# Substitutions in a nanobody against a Chlamydiota BFN domain protein

The target is a BFN domain-containing protein from Chlamydiota, and the sequence used here may be just one domain of it.

Target sequence: MQSELIQLNFDKIMQTRSYTVVILGTAEKRFAVYTDPQIGKTLQMFLTEAERLRPLTHDLIDKIFNGLDISVKQVVINDVQDTIYFARLFLEQNIGEMKHILEIDARPSDCLTLALMNNAPVYCTKEVLEKTIAVEE

Starting nanobody: QVQLVESGGGLVQAGGSLRLSCAASGYTFSLKSMGWYRQAPGKERELVAGIETFSGSTYYADSVKGRFTISRDNAKNTVYLQMNSLKPEDTAVYYCAATRILSKEPAYWGQGTQVTVSS

Computed backbone of the complex, before any changes:
Amino acid sequence: MQSELIQLNFDKIMQTRSYTVVILGTAEKRFAVYTDPQIGKTLQMFLTEAERLRPLTHDLIDKIFNGLDISVKQVVINDVQDTIYFARLFLEQNIGEMKHILEIDARPSDCLTLALMNNAPVYCTKEVLEKTIAVEE
Amino acid sequence: QVQLVESGGGLVQAGGSLRLSCAASGYTFSLKSMGWYRQAPGKERELVAGIETFSGSTYYADSVKGRFTISRDNAKNTVYLQMNSLKPEDTAVYYCAATRILSKEPAYWGQGTQVTVSS
């Protein structure tokens, strides 16, 4: 199994009443990740860094991370099965001189949101990129 | 959270060429485009050229079309501006700029590099 990581960029987000489509990729190949509209709206708010009237769930998570000295290190989209993408959220917690690394299986949309909030890089594996269906401009 | 570092400016004779470089570092995940603006003394900063991250579409101010070429090295997150057939009117401070997804205006700016074209 090859574990080469390919760094992704965010291309665009498109919202409909039924779905949100997030386009990610490299200059050479882009692919779509589908998520529900509510999560899409949350992602869009973080993409624009809009001032929010009320803290959202991801704001709460970020405050808990900060309170426990947890940083978001990276996101890896590491699998796709039957059009469903899987992501791993990589966290680091400092407890004294010890660093504790945690990898959490999570939805791509939540991982992307936390990555944006924390300026964390987003990757996919080479295998995932090869399995995706390329999106035309 | 994005730092832009320009290089390549300087003094050049009219008709000459310069190549500007702009390296982006930091959090580039949500950048839509990068480009160059310039500001001459007493004038407003104006768009010179830009390039979109994914499409590779380029755009140019009318005053530089045919003389300037913007390009991008995606592996290095670096954008280049090849400036040919330079005129004294091109004298300005050139700023690298980057624009976020869903934004109309640049969010990040370099410190600028002076380009001076003597006749």
């Amino acid at each position: 199994m090859q574990s080469e990581l390919i760094q992704l960029n965010f291309d665009k987000i498109m919202q409909t009443r039924s779905y949100t489509v997030v386009i990610l990729g490299t200059a050479e190949k882009r692919f779509a990740v589908y998520t529900d509209p509510q999560i899409g709206k949350t992602l869009q708010m973080f993409l624009t860094e809009a001032e929010r009237l009320r803290p959202l769930t991801h704001d709460l998570i970020d405050k808990i991370f900060n309170g426990l000295d947890i940083s978001v290190k990276q996101v890896v989209i590491n699998d796709v099965q039957d059009t469903i993408y899987f992501a791993r959220l990589f966290l680091e917690q400092n407890i004294g001189e010890m660093k504790h690394i945690l990898e959490i299986d999570a939805r791509p949309s939540d991982c992307l949101t936390l990555a944006l909030m924390n300026n964390a890089p987003v990757y996919c594996t080479k295998e995932v990129l090869e399995k995706t269906i390329a999106v035309e401009e | 959270q994005v730092q832009l570092v320009e290089s390549g400016g300087g003094l050049v004779q009219a008709g000459g060429s310069l190549r500007l470089s702009c390296a982006a570092s930091g959090y580039t995940f949500s950048l839509k485009s990068m480009g160059w603006y310039r500001q001459a003394p007493g004038k407003e900063r104006e768009l010179v050229a830009g390039i979109e991250t994914f499409s590779g579409s380029t755009y140019y101010a009318d005053s530089v079309k045919g003389r300037f070429t913007i390009s991008r090295d995606n592996a290095k997150n670096t954008v280049y501006l090849q400036m040919n057939s330079l005129k004294p009117e091109d004298t300005a401070v050139y700023y690298c700029a980057a624009t976020r997804i869903l934004s109309k205006e640049p969010a990040y700016w370099g410190q600028g590099t002076q380009v001076t074209v003597s006749s």

The site centres on the target's largely extended stretch from Gln7 to Asp11 and the hydrophobic residues around it, including the helical Leu47 and Leu116. Target residues Gly25 to Arg30 form one border, and the acidic Glu49 lies on another. All three of the nanobody's binding loops, CDR1 to CDR3, reach this surface.

All structures and binding effects described here are predicted by computation, and none has been measured in a laboratory. Numbering runs sequentially along each chain, without an antibody scheme. Each round modifies the parent sequence, meaning the best design so far.

## Round 1: p.Thr28Ile

Binder Thr28, in CDR1, hydrogen-bonds through its backbone to target Asn9. With p.Thr28Ile, the nanobody is predicted to bind more loosely, so the parent sequence stays. The variant cannot be placed reliably on the target. Isoleucine could make the same backbone bond, so the contacts leave this loss unexplained.

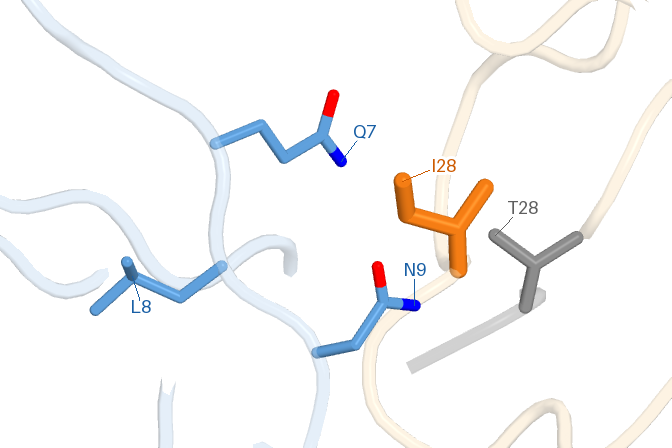
The p.Thr28Ile site, with the old side chain in gray, the new one in orange, and target Gln7, Leu8 and Asn9 in blue. These views use one predicted model apiece and draw its polar contacts as dashes; only those that persist from model to model count as bonds in the text.

## Round 2: p.Tyr27His

Binder Tyr27, in CDR1, rests against target Leu116, Asn119 and Ala120 and hydrogen-bonds to the backbones of Ala115 and Ala120. Modelled binding after p.Tyr27His moves downward, and the substitution is dropped. No dependable pose emerges. In this background, the binder may need the reach of tyrosine's hydroxyl to seat the loop.

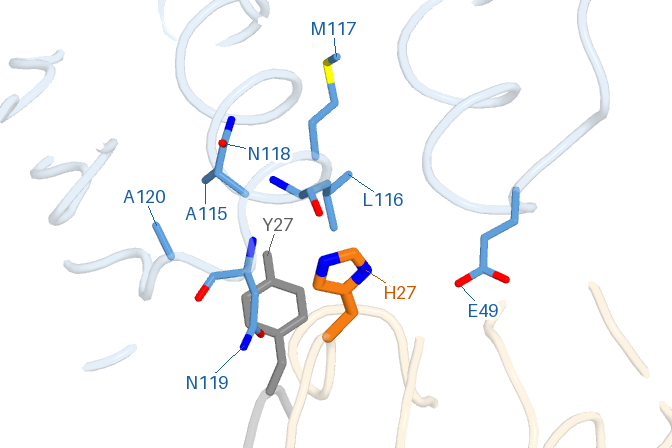
The p.Tyr27His site with target Glu49 and Ala115 through Ala120.

## Round 3: p.Tyr27Lys and p.Phe54Ser

The same tyrosine changes together with binder Phe54, a CDR2 residue covering target Asn9 to Asp11, Gly25, Thr26 and Arg30. The predicted consequence is impaired binding, and neither substitution is kept. The pose is again uncertain. Removing both aromatic rings probably sacrifices packing, though their shares of the loss cannot be separated.

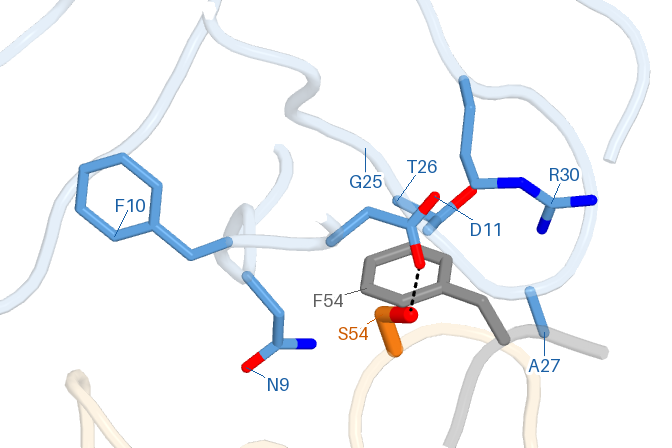
The p.Phe54Ser site with target Asn9 to Asp11, Gly25 to Ala27, and Arg30.

## Round 4: p.Ser30Val

Binder Ser30, in CDR1, only grazes target Phe10, Leu47 and Leu116. The expected effect of p.Ser30Val on affinity is beneficial, and it enters the parent sequence. Val30 itself just brushes Leu47 and Leu116, while binder Thr53 gains contact with target Asn9. A nonpolar side chain may suit these greasy surroundings better than a hydroxyl, or its branching may steady the loop.

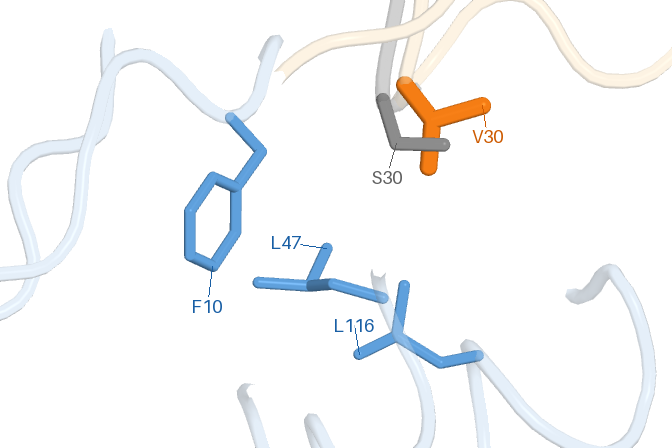
The p.Ser30Val site with target Phe10, Leu47 and Leu116.

## Round 5: p.Leu102Phe

Binder Leu102, in CDR3, lies against target Leu47 and Thr48. The p.Leu102Phe variant's computed binding roughly parallels that of the parent sequence, which is retained. The ring keeps both contacts and reaches target Phe10, but binder Tyr27 loses its hydrogen bonds to the target backbone. The gain and the loss may cancel.

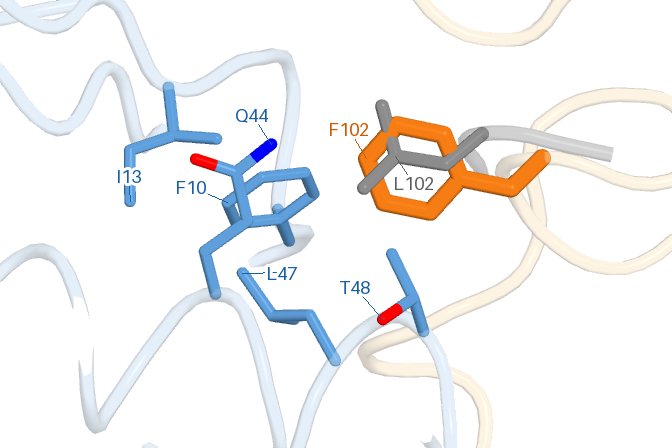
The p.Leu102Phe site with target Phe10, Ile13, Gln44, Leu47 and Thr48.

## Round 6: p.Phe29Tyr and p.Arg100Lys

Binder Phe29, in CDR1, nestles among target Leu8, Asn9, Phe10, Leu24, Leu116 and Val122. Binder Arg100, in CDR3, forms a salt bridge with target Glu49 and a hydrogen bond to the Leu47 backbone. With both substituted, predicted binding deteriorates, and the pair is discarded.

Lys100 preserves both polar interactions but no longer packs against Glu49. Tyr29 leaves the hydrophobic pocket, meeting target Pro121 and hydrogen-bonding to Gln7. The cost of burying a hydroxyl is a plausible cause, although the lysine may contribute.

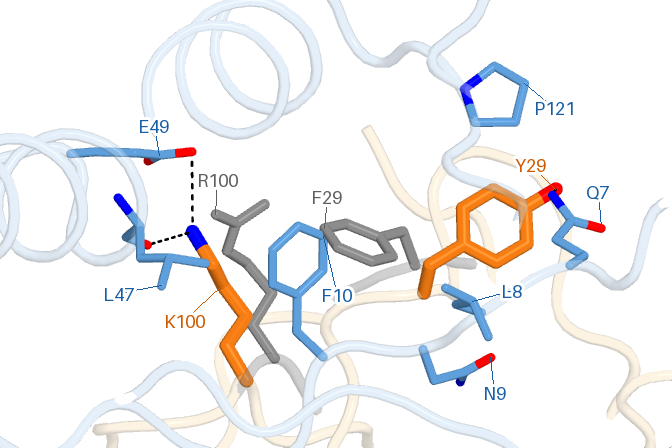
The p.Phe29Tyr and p.Arg100Lys sites with target Gln7 to Phe10, Leu47, Glu49 and Pro121.

## Round 7: p.Tyr27His and p.Leu102Phe

In the parent sequence, Tyr27 bonds to the backbones of target Ala115 and Ala120, and Leu102 contacts target Leu47 and Thr48. The double variant is predicted to bind more tightly, and both substitutions carry forward.

His27 keeps the Ala120 bond and Phe102 adds target Phe10. Binder Gln1 meets target Asn119, while binder Thr28 and Asn74 hydrogen-bond to target Gln7 and Glu28, respectively. Since Phe102 alone makes little difference, the smaller histidine may allow a seating in which both loops fit.

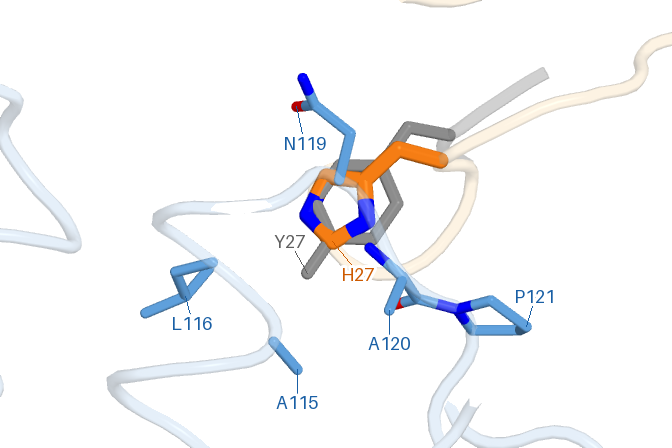
The p.Tyr27His site with target Ala115, Leu116 and Asn119 to Pro121.

## Round 8: p.Arg100Met

Binder Arg100 still pairs with target Glu49 and bonds to the Leu47 backbone. Per the model, binding after p.Arg100Met moves sharply downward, so arginine stays. Met100 finds no stable contact, and binder His27 loses its bond to target Ala120. Methionine is long but has neither a charge nor a side-chain hydrogen-bond donor, which likely explains the loss.

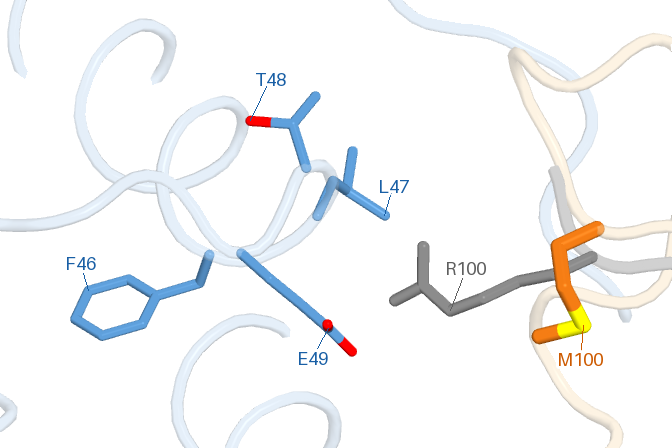
The p.Arg100Met site with target Phe46 through Glu49.

## Round 9: p.Thr53Leu

Binder Thr53, in CDR2, sits against target Asn9. What follows from p.Thr53Leu is a predicted impairment of binding, and the parent sequence stands. Leu53 gives up Asn9 and only skims target Ala27, suggesting that the compact, polar threonine fits better beside the asparagine.

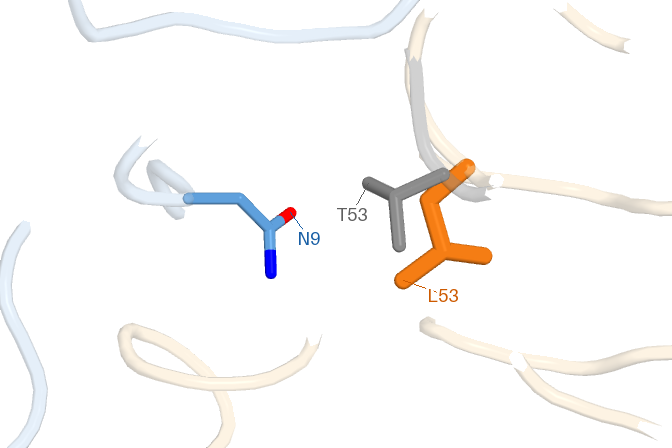
The p.Thr53Leu site with target Asn9.

## Round 10: p.Thr28Ile

Binder Thr28 now hydrogen-bonds to target Gln7 in addition to its backbone bond with Asn9. The computed effect of p.Thr28Ile on affinity is beneficial, and it is adopted.

Ile28 keeps the Asn9 bond and leans on Gln7, which gains a hydrogen bond with the backbone of binder Gly26. The contrast with round 1 suggests that the intervening substitutions have positioned CDR1 where the extra hydrocarbon is useful.

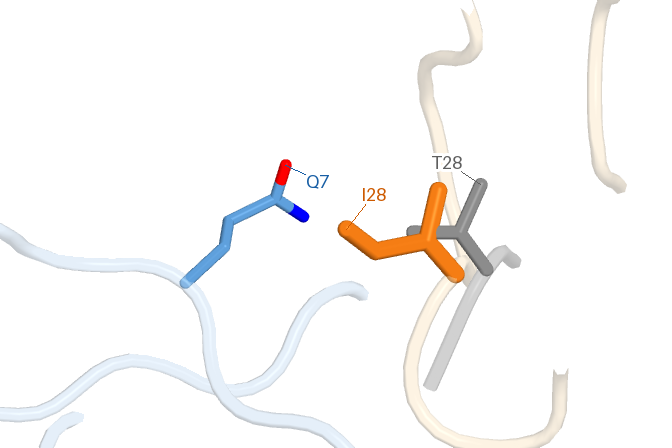
The p.Thr28Ile site with target Gln7.

## Round 11: p.Leu31Phe

Binder Leu31, in CDR1, makes a backbone hydrogen bond to target Asn9. In predicted binding, the p.Leu31Phe variant falls far short of the parent sequence and is set aside. The nanobody adopts a different pose, with no lasting target contact from Phe31. The ring may be too bulky for the loop's previous arrangement.

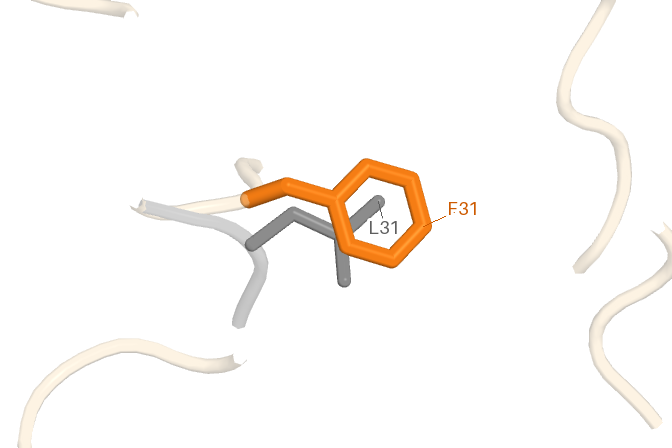
The p.Leu31Phe site with the old binder laid onto the new pose and no target residue near enough to draw.

## Round 12: p.Phe54Met and p.Ser55Gln

Binder Phe54 spans target Asn9 to Asp11, Gly25 to Ala27, and Arg30, while its CDR2 neighbour Ser55 has no consistent partner. With both substituted, modelled binding holds about steady, and the parent sequence is unchanged.

Met54 loses Phe10, Gly25 and Ala27 but gains a hydrogen bond from its backbone to Arg30, which Gln55 hardly reaches. Binder Leu31 also loses its bond to target Asn9. The new bond may offset these losses.

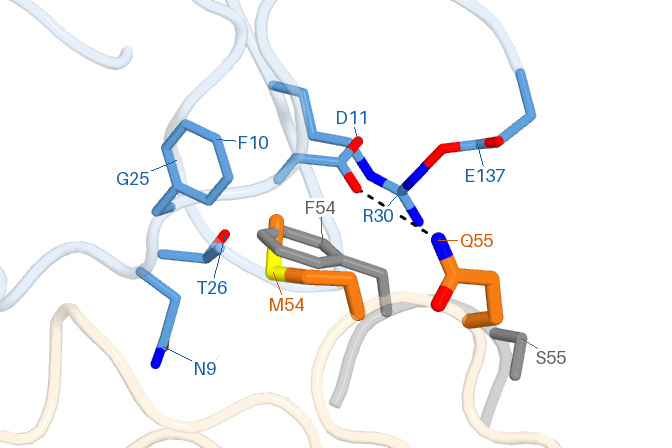
The p.Phe54Met and p.Ser55Gln sites with target Asn9 to Asp11, Gly25, Thr26, Arg30 and Glu137.

## Round 13: p.Phe54Met

Here binder Phe54, over the same patch, is replaced alone. The variant is expected to bind much like the parent sequence, so phenylalanine remains. Met54 makes the same exchange of contacts as before, implying that Gln55 adds little and that a flexible hydrophobic chain can stand in for the ring.

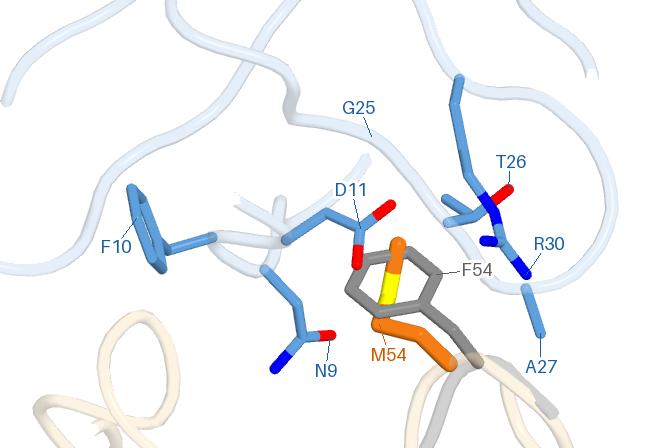
The p.Phe54Met site with target Asn9 to Asp11, Gly25 to Ala27, and Arg30.

## Round 14: p.Leu31Ile and p.Ile101Val

Binder Leu31 bonds through its backbone to target Asn9, and binder Ile101, in CDR3, touches target Phe10 and Leu47. Computed binding after these substitutions moves upward, and both join the parent sequence.

Ile31 retains the bond, Val101 keeps only Phe10, and binder Arg100 gains a hydrogen bond to the target's Phe46 backbone. A smaller neighbour may let the arginine settle closer, or isoleucine may brace CDR1, but neither substitution is tested alone.

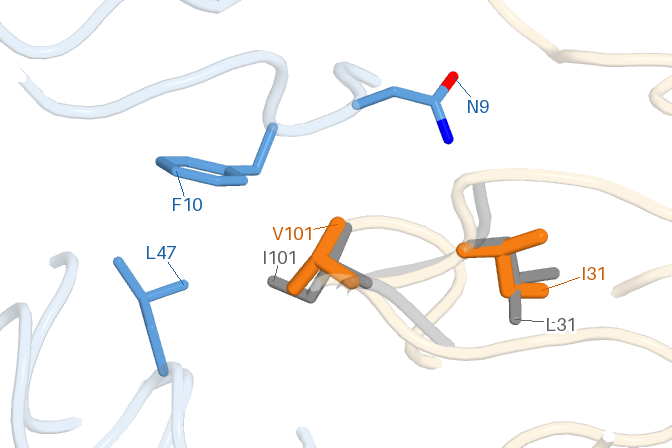
The p.Ile101Val and p.Leu31Ile sites with target Asn9, Phe10 and Leu47.

## Round 15: p.Arg100His

Binder Arg100 now engages the backbones of target Phe46 and Leu47 as well as the charge of Glu49. Changing it to histidine brings a severe impairment in predicted binding, and arginine is retained. His100 makes only glancing contact with Leu47. Shorter and mostly neutral, it probably cannot replace arginine's reach or charge.

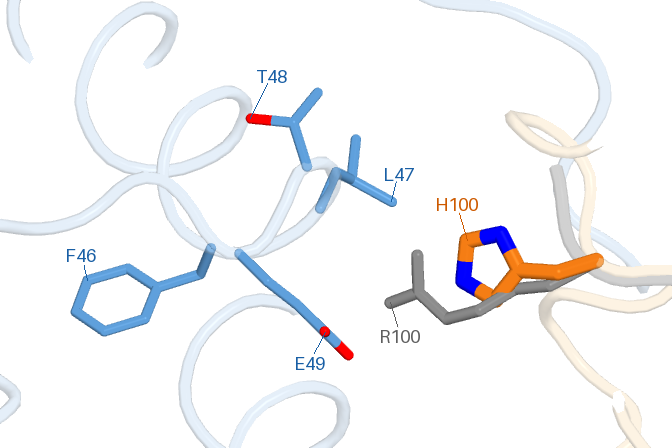
The p.Arg100His site with target Phe46 through Glu49.

## Round 16: p.Phe54Glu and p.Arg100Asn

Binder Phe54 covers the patch around target Asp11 and Thr26, while binder Arg100 holds target Phe46, Leu47 and Glu49. The expected effect of this pair on affinity is strongly detrimental, and it is rejected. There is no trustworthy pose to inspect. Losing the salt bridge and putting a carboxylate near Asp11 could both contribute.

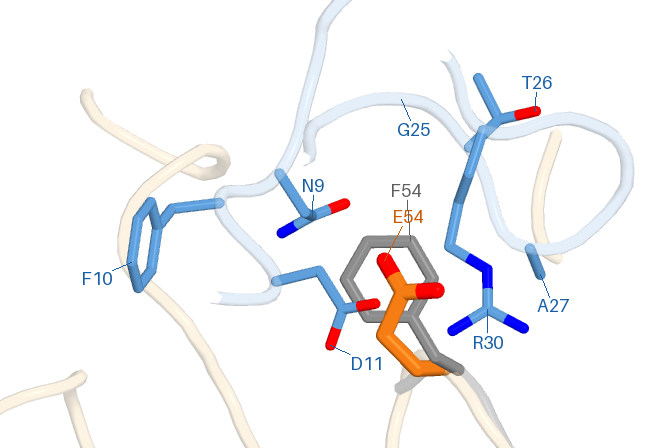
The p.Phe54Glu site, with the variant laid onto the earlier design's pose, beside target Asn9 to Asp11, Gly25 to Ala27, and Arg30.

## Round 17: p.Phe29Leu and p.Ile31Leu

Binder Phe29 fills its hydrophobic pocket, which now includes target Leu112, and binder Ile31 maintains the backbone bond to target Asn9. The variant's modelled binding greatly underperforms that of the parent sequence, so neither substitution is kept.

Leu29 loses target Leu8, Leu24 and Leu112, and Leu31 only brushes Asn9. An underfilled pocket seems likely, though the reversion at position 31 may share the responsibility.

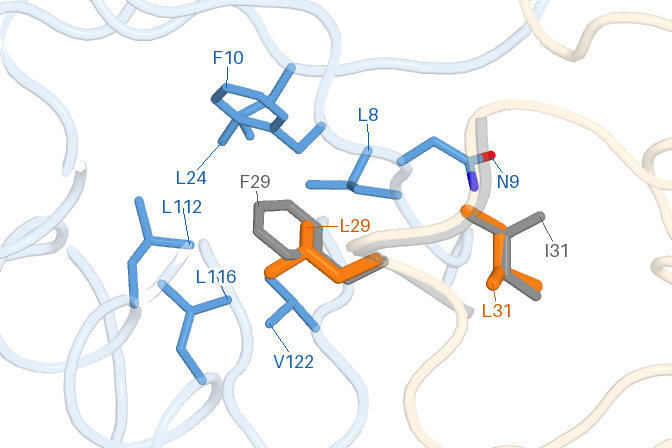
The p.Phe29Leu and p.Ile31Leu sites with target Leu8 to Phe10, Leu24, Leu112, Leu116 and Val122.

## Round 18: p.Ile31Asn

Binder Ile31, with its backbone bond to target Asn9, now changes alone. Predicted binding deteriorates versus the parent sequence, and isoleucine stays. Asn31 loses that bond, binder Gly26 releases target Gln7, and binder His27 shifts from target Leu116 and Asn119 toward Gln7 and Leu8. An aliphatic side chain here apparently helps organise the whole loop.

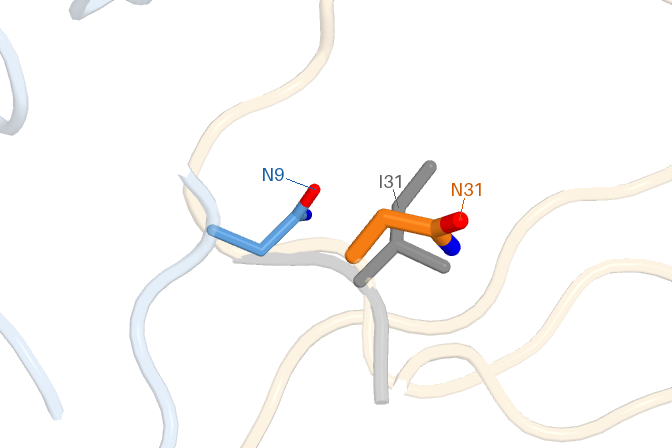
The p.Ile31Asn site with target Asn9.

## The resulting design

The best design comes from round 14 and carries p.Tyr27His, p.Thr28Ile, p.Ser30Val, p.Leu31Ile, p.Ile101Val and p.Leu102Phe. Its predicted binding is far better than that of the starting nanobody, and its interface is modelled with confidence.

Final sequence: QVQLVESGGGLVQAGGSLRLSCAASGHIFVIKSMGWYRQAPGKERELVAGIETFSGSTYYADSVKGRFTISRDNAKNTVYLQMNSLKPEDTAVYYCAATRVFSKEPAYWGQGTQVTVSS

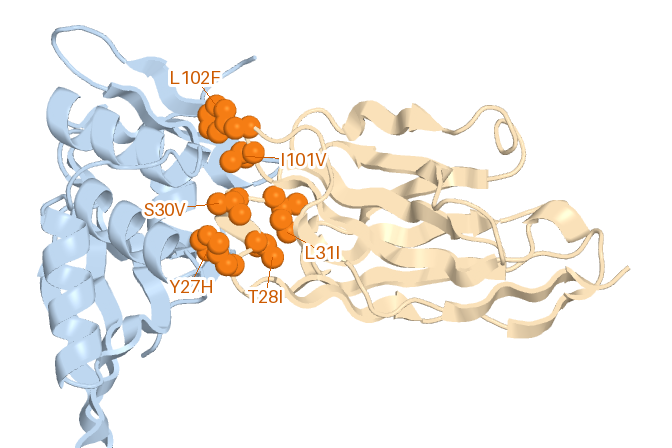
The whole final complex, with the target in pale blue, the binder in pale orange, and side chains that differ from the start as orange spheres.

## What this target wants from a binder

The predictions favor a CDR1 whose backbone hydrogen-bonds along target Gln7 to Phe10 and plants Phe29 in the adjoining hydrophobic pocket. Around that anchor they favor the branched aliphatic residues Ile28, Val30 and Ile31. Binder His27 helps in company with Phe102, and Ile28 only in a later background, so a substitution rejected once can merit another try.

In CDR3, the predictions favor arginine at position 100, pairing with target Glu49 and bonding to the Phe46 and Leu47 backbones. Beside it, binder Val101 and Phe102 give hydrophobic cover to target Phe10. In CDR2, they favor a compact Thr53 and a large hydrophobic residue at position 54, either phenylalanine or methionine.

The clearest things to avoid in the binder are methionine or histidine at position 100, phenylalanine or asparagine at 31, and leucine at 53. Tyrosine or leucine at 29, serine or glutamate at 54, lysine at 27, and lysine or asparagine at 100 also accompany weaker predicted binding, although each appears only alongside another substitution.